Scientist: The target is a DUF3107 family protein from Corynebacterium, possibly a single domain of it, with this sequence: MSVDIKIGFVGSQRELAIASREERDALNNKISAALTADGESVLELDDTVGHRYLIRTSRIAWVEVGEGHSRQVGFIGN

The starting design is a 69-residue minibinder: GVVAKIEFVVAGIPVKLTITRKGLVYMLMFQYRPRDKDGELRAMTLFLNEVTEEDIQDKIEEFKRELAQ

In silico complex, binder last:
Amino acid sequence: MSVDIKIGFVGSQRELAIASREERDALNNKISAALTADGESVLELDDTVGHRYLIRTSRIAWVEVGEGHSRQVGFIGN
Amino acid sequence: GVVAKIEFVVAGIPVKLTITRKGLVYMLMFQYRPRDKDGELRAMTLFLNEVTEEDIQDKIEEFKRELAQ
Repeated sequence: MSVDIKIGFVGSQRELAIASREERDALNNKISAALTADGESVLELDDTVGHRYLIRTSRIAWVEVGEGHSRQVGFIGN
Repeated sequence: GVVAKIEFVVAGIPVKLTITRKGLVYMLMFQYRPRDKDGELRAMTLFLNEVTEEDIQDKIEEFKRELAQ
């Protein structure tokens, strides 16, 4: 199974779509770390067919990490 | 840190939205159980960089439209 990632760029209406084999929690952590790093940073993503994408975070307006199974089963207190 | 927790219903599906901010980045995590598929908790995450409150509201409405389809 793969996780769909969409990236929107500053000053553009076109989207980059990447299907990743990484777990969604790992993707969320990597994306958060890249976007919040001090100074210029590069987000690196690999797709399911072996393509590698290097994306300057200064160009990123938004990132969507697609719907997937949540690991919050252990957080259900009801 | 967490700056908002919002609950709403779209097409009969309860959704919990957690908004977290760090620096100039907002992370919106939408958690929900698809209608008639009880037992599966799903999440979708949206990172927004250098956005206004209006931009955040627009993205929330877009999520609602997509979930309602």

Where on the target does it sit?

Colleague: Along a strand and the helix beside it. The binder's fourth strand pairs with target A61, V63 and V65 through backbone hydrogen bonds, while binder side chains meet the target helix around N28, L35 and T36. All structures and binding effects here are computed and would need experiments to confirm them.

Scientist: Is it true that T45W in the binder would leave binding unaffected?

Colleague: No, predicted binding drops. On the fourth strand, binder T45 hydrogen-bonds to target N28. Tryptophan touches target R24, N28 and V65 but gives up that bond, and binder A43 loses its bond to target R24. The added bulk apparently cannot replace those polar contacts.

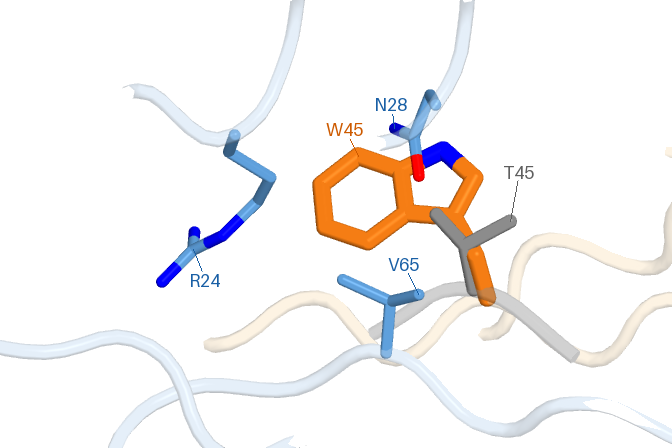
T45W beside target R24, N28 and V65, with the old side chain gray, the new one orange and target residues blue. These views use one predicted model apiece and draw its polar contacts as dashes; some don't hold up in repeat predictions, and the text doesn't count them.

Scientist: Any binding benefit from L41H?

Colleague: No predicted benefit, and no harm. This loop position keeps its backbone bond to target S70. Histidine adds a hydrogen bond to target Q72, and binder E40 gains one to target H69, yet they bring no clear gain. The starting design remains the running best.

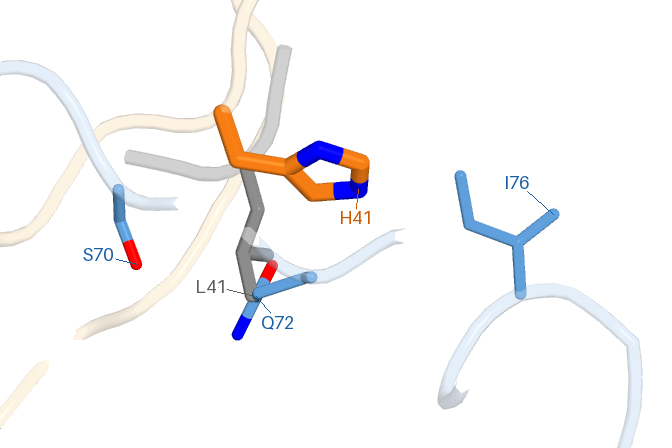
L41H with target S70, Q72 and I76.

Scientist: Does F47E make the association less stable?

Colleague: Yes, far less stable in the prediction, and the mutant cannot be placed reliably. Binder F47 reaches from the fourth strand into a largely hydrophobic patch including target I31, L35 and V63. Burying a charged glutamate there is probably costly.

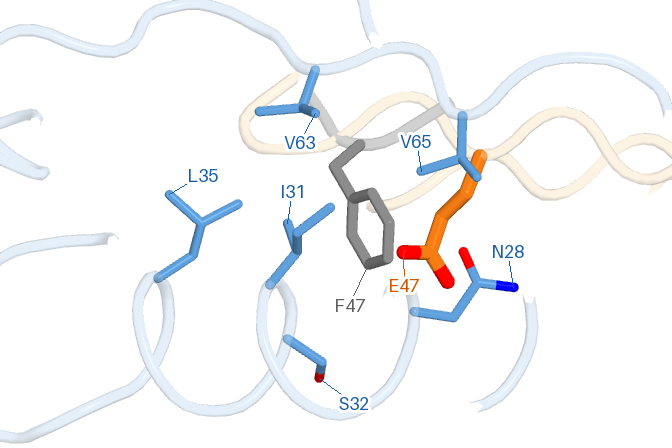
F47E laid onto the earlier pose, with target I31, S32, L35 and V63.

Scientist: What happens to affinity when V25Q+E40G+A43T is introduced?

Colleague: Predicted affinity falls sharply, and the binder docks differently. Third-strand position 25 loses its hold on target L35 and T36. In the loop, position 40 stays marginal, while T43 bonds to target N28 and V65 in place of R24 and G68. That suggests a slipped strand pairing, though no single substitution can be blamed.

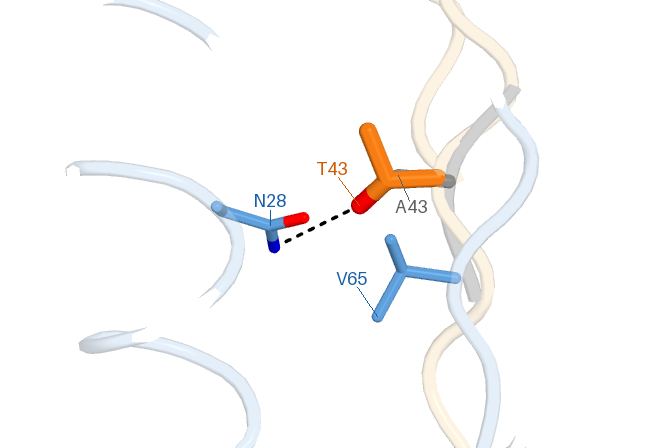
A43T with target N28 and V65, the old binder laid onto the new pose.

Scientist: Hypothetically, would R42Q+L46A+K59E make binding worse or better?

Colleague: Much worse, as modelled, with no dependable pose. The mutant removes the loop arginine that forms a salt bridge with target E67, and the strand leucine resting on target E64. It also reverses a charge in the binder's helix. A more negative binder may suit this acidic stretch poorly, but the effects cannot be separated.

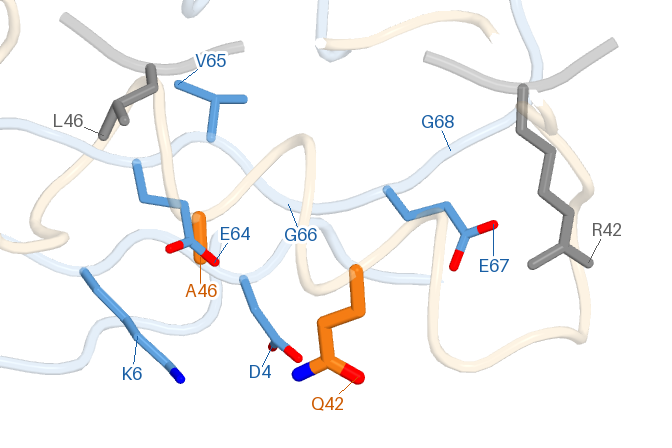
R42Q+L46A laid onto the earlier pose, with target E64 through G68.

Scientist: Assess whether V25L+Y32R damages binding.

Colleague: It does; predicted binding suffers. Both are third-strand positions. Leucine keeps target L35 and T36 and adds S32, but arginine abandons the tyrosine's contact with target E67. The pose shifts and hydrogen bonds to target R24 and I60 disappear, which may outweigh the added packing.

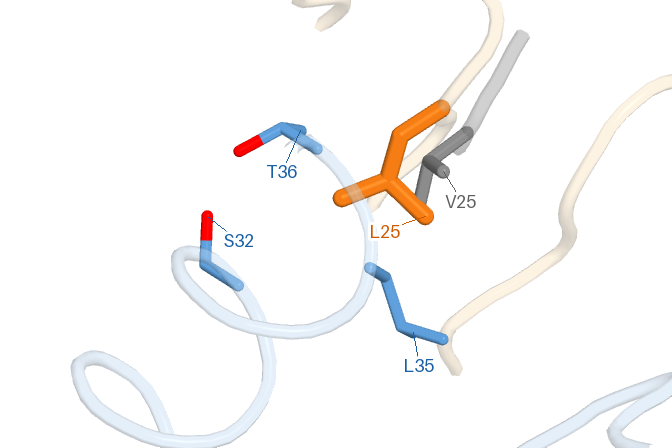
V25L beside target S32, L35 and T36.

Scientist: Would K59M leave binding unaffected?

Colleague: No, binding is expected to drop. Neither residue at this helix position touches the target steadily, so direct contacts don't explain it. The pose shifts, with binder F47 reaching target V65 and binder A43 losing its bond to target R24.

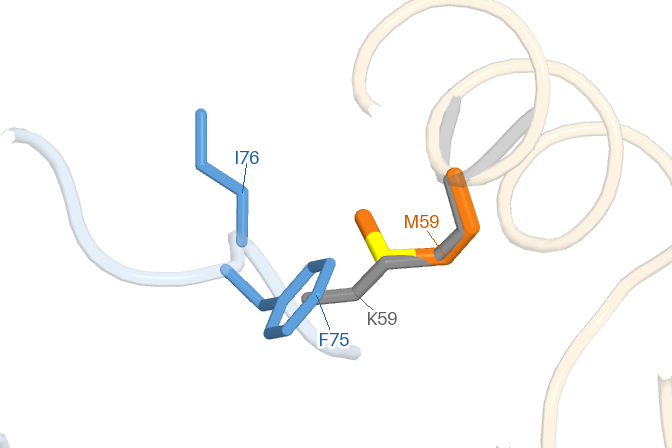
K59M with target F75 and I76, the old binder laid onto the new pose.

Scientist: Is there any benefit from K5V+M44K?

Colleague: Yes, a predicted benefit, and this mutant becomes the running best. First-strand position 5 makes no steady contact. Fourth-strand K44 lies against target E64 and G66 as methionine did, but its positive charge plausibly suits the glutamate. Binder E40 and L41 also gain contacts with target H69 and Q72, respectively. Either substitution could contribute.

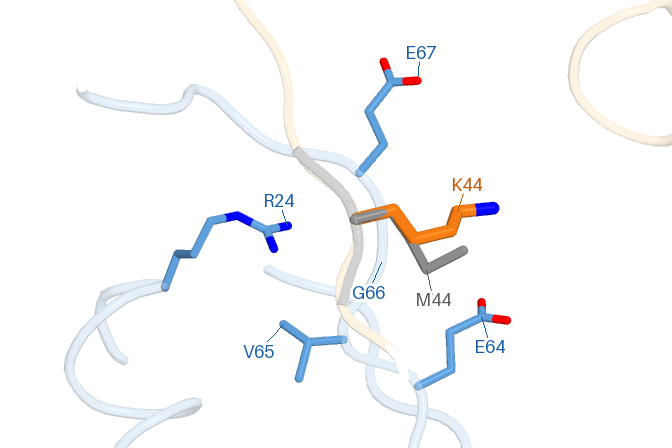
M44K with target R24 and E64 through E67.

Scientist: Does adding A43N destabilize the association?

Colleague: Yes, the modelled association is far less stable. Asparagine keeps the backbone bonds to target R24 and G68 and adds packing against R24. However, binder Q31 loses its bond to target S70, and binder L41 its packing against target S70 and Q72. The substitution may unsettle the loop.

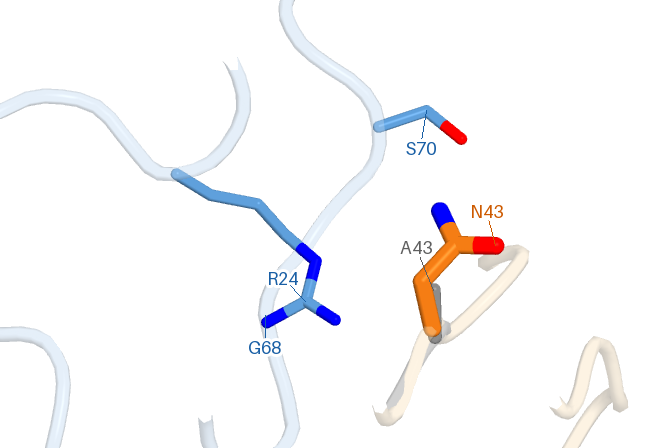
A43N beside target R24, G68 and S70.

Scientist: What happens to affinity with Q31M+L41N?

Colleague: Computed affinity falls. On the third strand, methionine loses glutamine's hydrogen bond to target S70. In the loop, asparagine keeps the backbone bond but loses leucine's packing against target S70 and Q72. Either loss could matter.

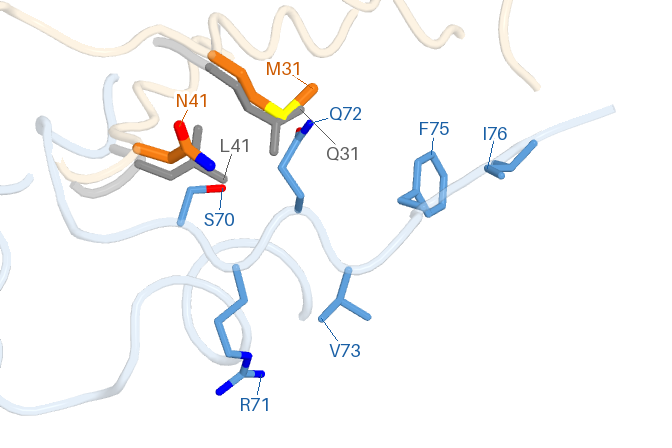
Q31M+L41N with target S70, R71, Q72 and V73.

Scientist: Would E7P+K59R+E66D make this a worse binder or a better one?

Colleague: Better, by prediction, and all three enter the running best. First-strand position 7 has no steady contact, and position 59 only grazes target W62 before and after. Binder E66, in the helix, sat near target E64, so the shorter aspartate may ease repulsion between them, though that effect isn't isolated.

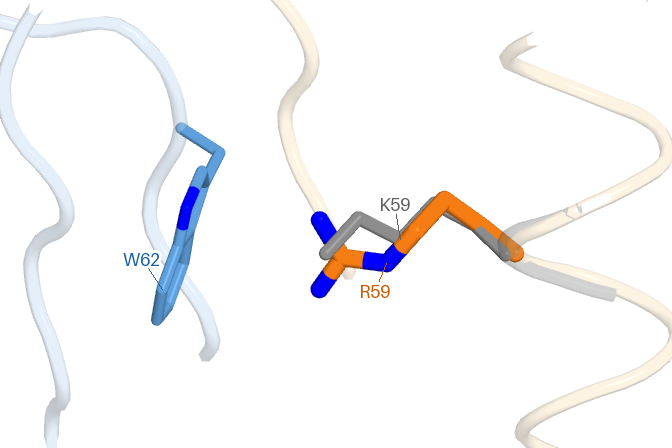
K59R beside target W62.

Scientist: Assess whether A43P harms binding.

Colleague: It doesn't; predicted binding improves, giving a new running best. Proline rests against target R24 and gives up alanine's backbone bonds to target R24 and G68. The pose shifts: binder M27 meets target S32 and L35, and binder T20 meets target T36, while binder V25 leaves that helix. Proline's rigid ring may set the loop in a shape favoring this arrangement.

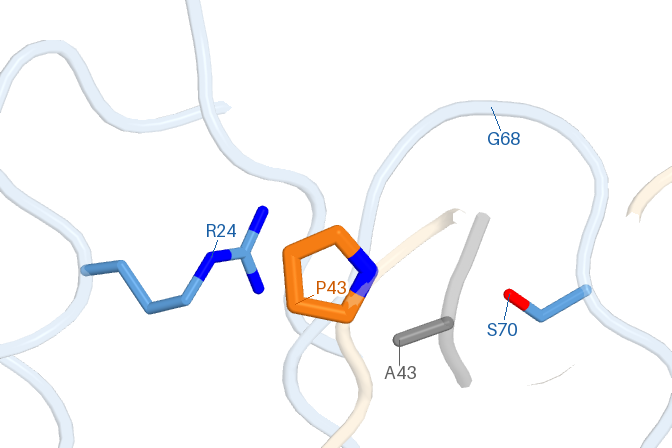
A43P beside target R24, G68 and S70.

Scientist: Is it true that M27D+M29L+E50D would make no difference to binding?

Colleague: No, predicted binding drops steeply, and the pose becomes uncertain. Third-strand M27 covered target S32, L35 and T36, a surface that probably suits a short, charged aspartate poorly. Binder M29 had no steady contact and loop residue E50 only brushed target S58, but their substitutions may contribute too.

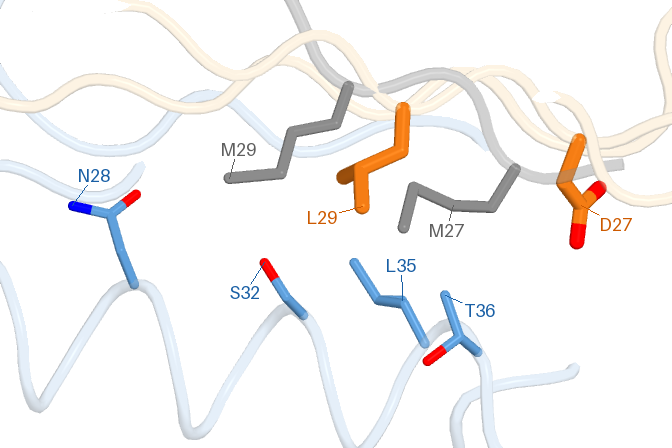
M27D+M29L with target N28, S32, L35 and T36.

Scientist: Any binding gain from M27L+R42Y+T45S?

Colleague: Neither gain nor harm is predicted, so the running best stands. Leucine still covers target L35 and T36, tyrosine replaces the salt bridge to target E67 with packing, and serine preserves the hydrogen bond to target N28. Positions 27 and 45 keep their chemical character, which may explain the tolerance.

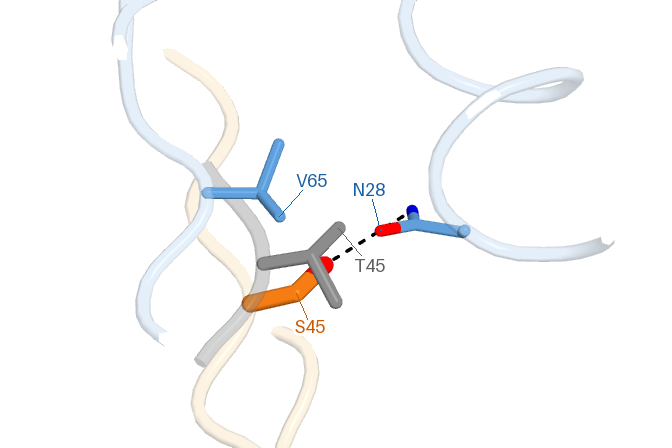
T45S beside target N28 and V65.

Scientist: Does L46F make the complex less stable?

Colleague: Yes, much less stable in the prediction. This fourth-strand leucine only skimmed target V63 and E64, whereas phenylalanine leans on E64. The pose shifts, restoring binder V25 to the target helix at the expense of contacts from binder T20 and M27. The larger ring may force a poorer fit.

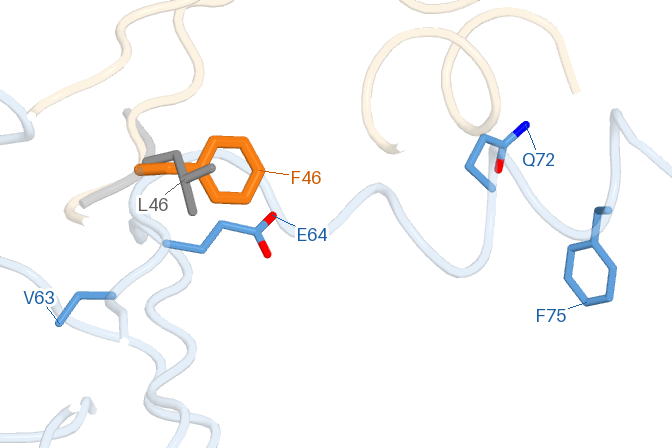
L46F with target V63, E64, Q72 and F75.

Scientist: How does affinity respond to F47M+E50Q+D66Y?

Colleague: Predicted affinity holds steady, and the substitutions aren't kept. Methionine retains target I31, S32 and L35 but loses packing against N28 and V63. Glutamine bonds to the target backbone at S58 and I60, while tyrosine hardly reaches target E64. Gains and losses may cancel.

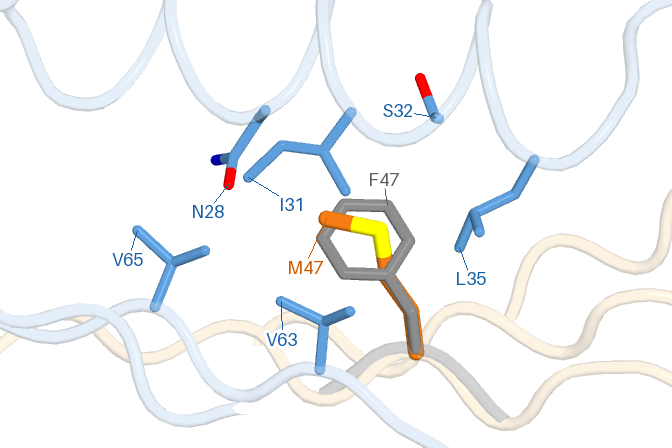
F47M among target I31, S32, L35 and V63.

Scientist: Hypothetically, would R59K worsen binding or improve it?

Colleague: Neither, as computed, so arginine stays. Neither side chain contacts the target steadily. The salt bridge from binder R42 to target E67 disappears, which suggests it is dispensable in this design.

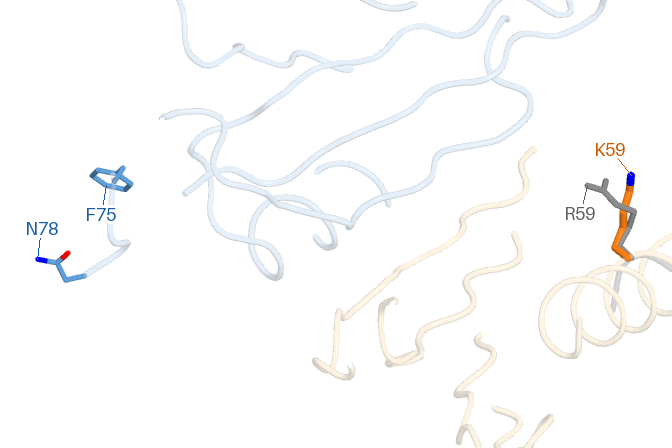
R59K with target F75 and N78.

Scientist: Assess whether N49K+R59L weakens binding.

Colleague: It does; modelled binding suffers. On the fourth strand, binder N49 hydrogen-bonds to the target backbone at T57 and I60. Lysine adds packing, including against target L35, but loses the I60 bond. Position 59 remains out of steady contact and loses its charge. Since K59M was also unfavorable, either substitution could be responsible.

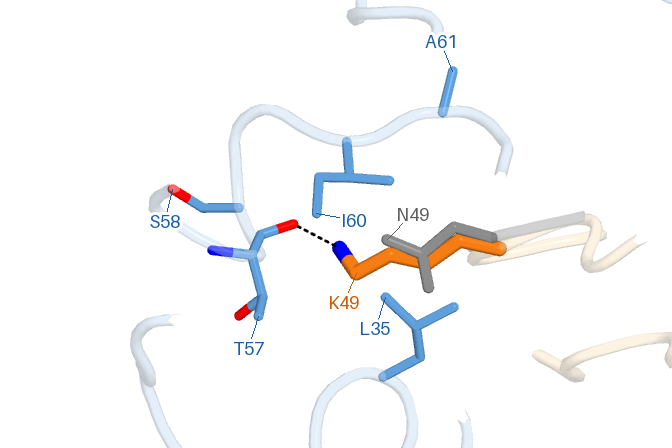
N49K with target L35, T57, I60 and A61.

Scientist: Would binding be unaffected by K22S+T45R?

Colleague: No, it is predicted to drop sharply. On the second strand, serine trades packing against target T36 for a bond to its backbone. Arginine loses threonine's bond to target N28 and brings positive charge near target R24, which binder P43 no longer touches. Repulsion is a plausible cause, though the pair isn't separated.

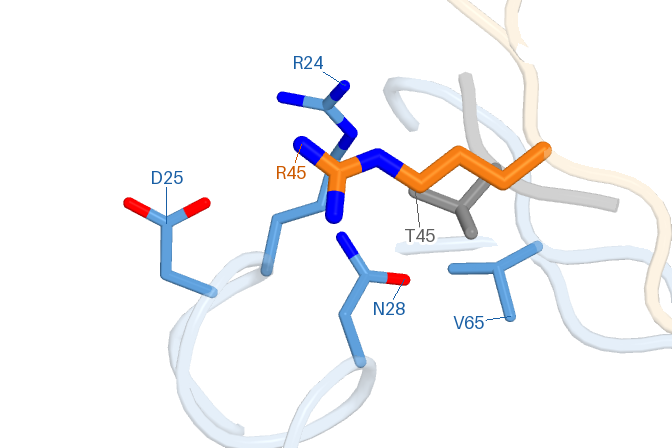
T45R with target R24, D25, N28 and V65.

Scientist: Which design is best overall?

Colleague: The one carrying K5V+E7P+A43P+M44K+K59R+E66D. It is predicted to bind far better than the start, with a confidently modelled interface. Its sequence is: GVVAVIPFVVAGIPVKLTITRKGLVYMLMFQYRPRDKDGELRPKTLFLNEVTEEDIQDRIEEFKRDLAQ

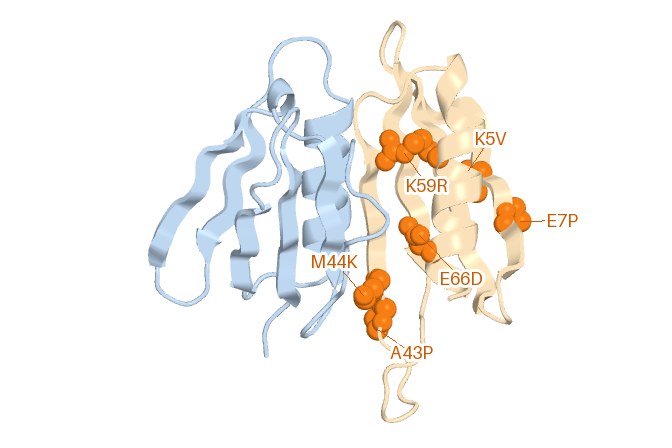
The final complex, with the target pale blue, the binder pale orange and side chains that differ from the start as orange spheres.

Scientist: So what does this target want from a binder?

Colleague: The predictions favor a strand that pairs binder positions 45, 47 and 49 with target V65, V63 and A61. Position 45 suits a small hydroxyl side chain for target N28. Position 47 suits phenylalanine, or perhaps methionine, against target I31 and L35, and asparagine at 49 reaches the target backbone.

Around that strand, they favor proline at binder 43 against target R24, and a hydrophobic residue at 27 over target L35, with binder T20 and K22 against target T36. Binder K44 forms a salt bridge with target E64, and positive charge seems preferred at 59 despite little direct contact.

They argue against tryptophan at 45, phenylalanine at 46, asparagine at 43 and glutamate at 47. Combined mutants also cast doubt on aspartate at 27 and arginine at 45. Extra contacts at one position tend not to help when they cost the contacts around it.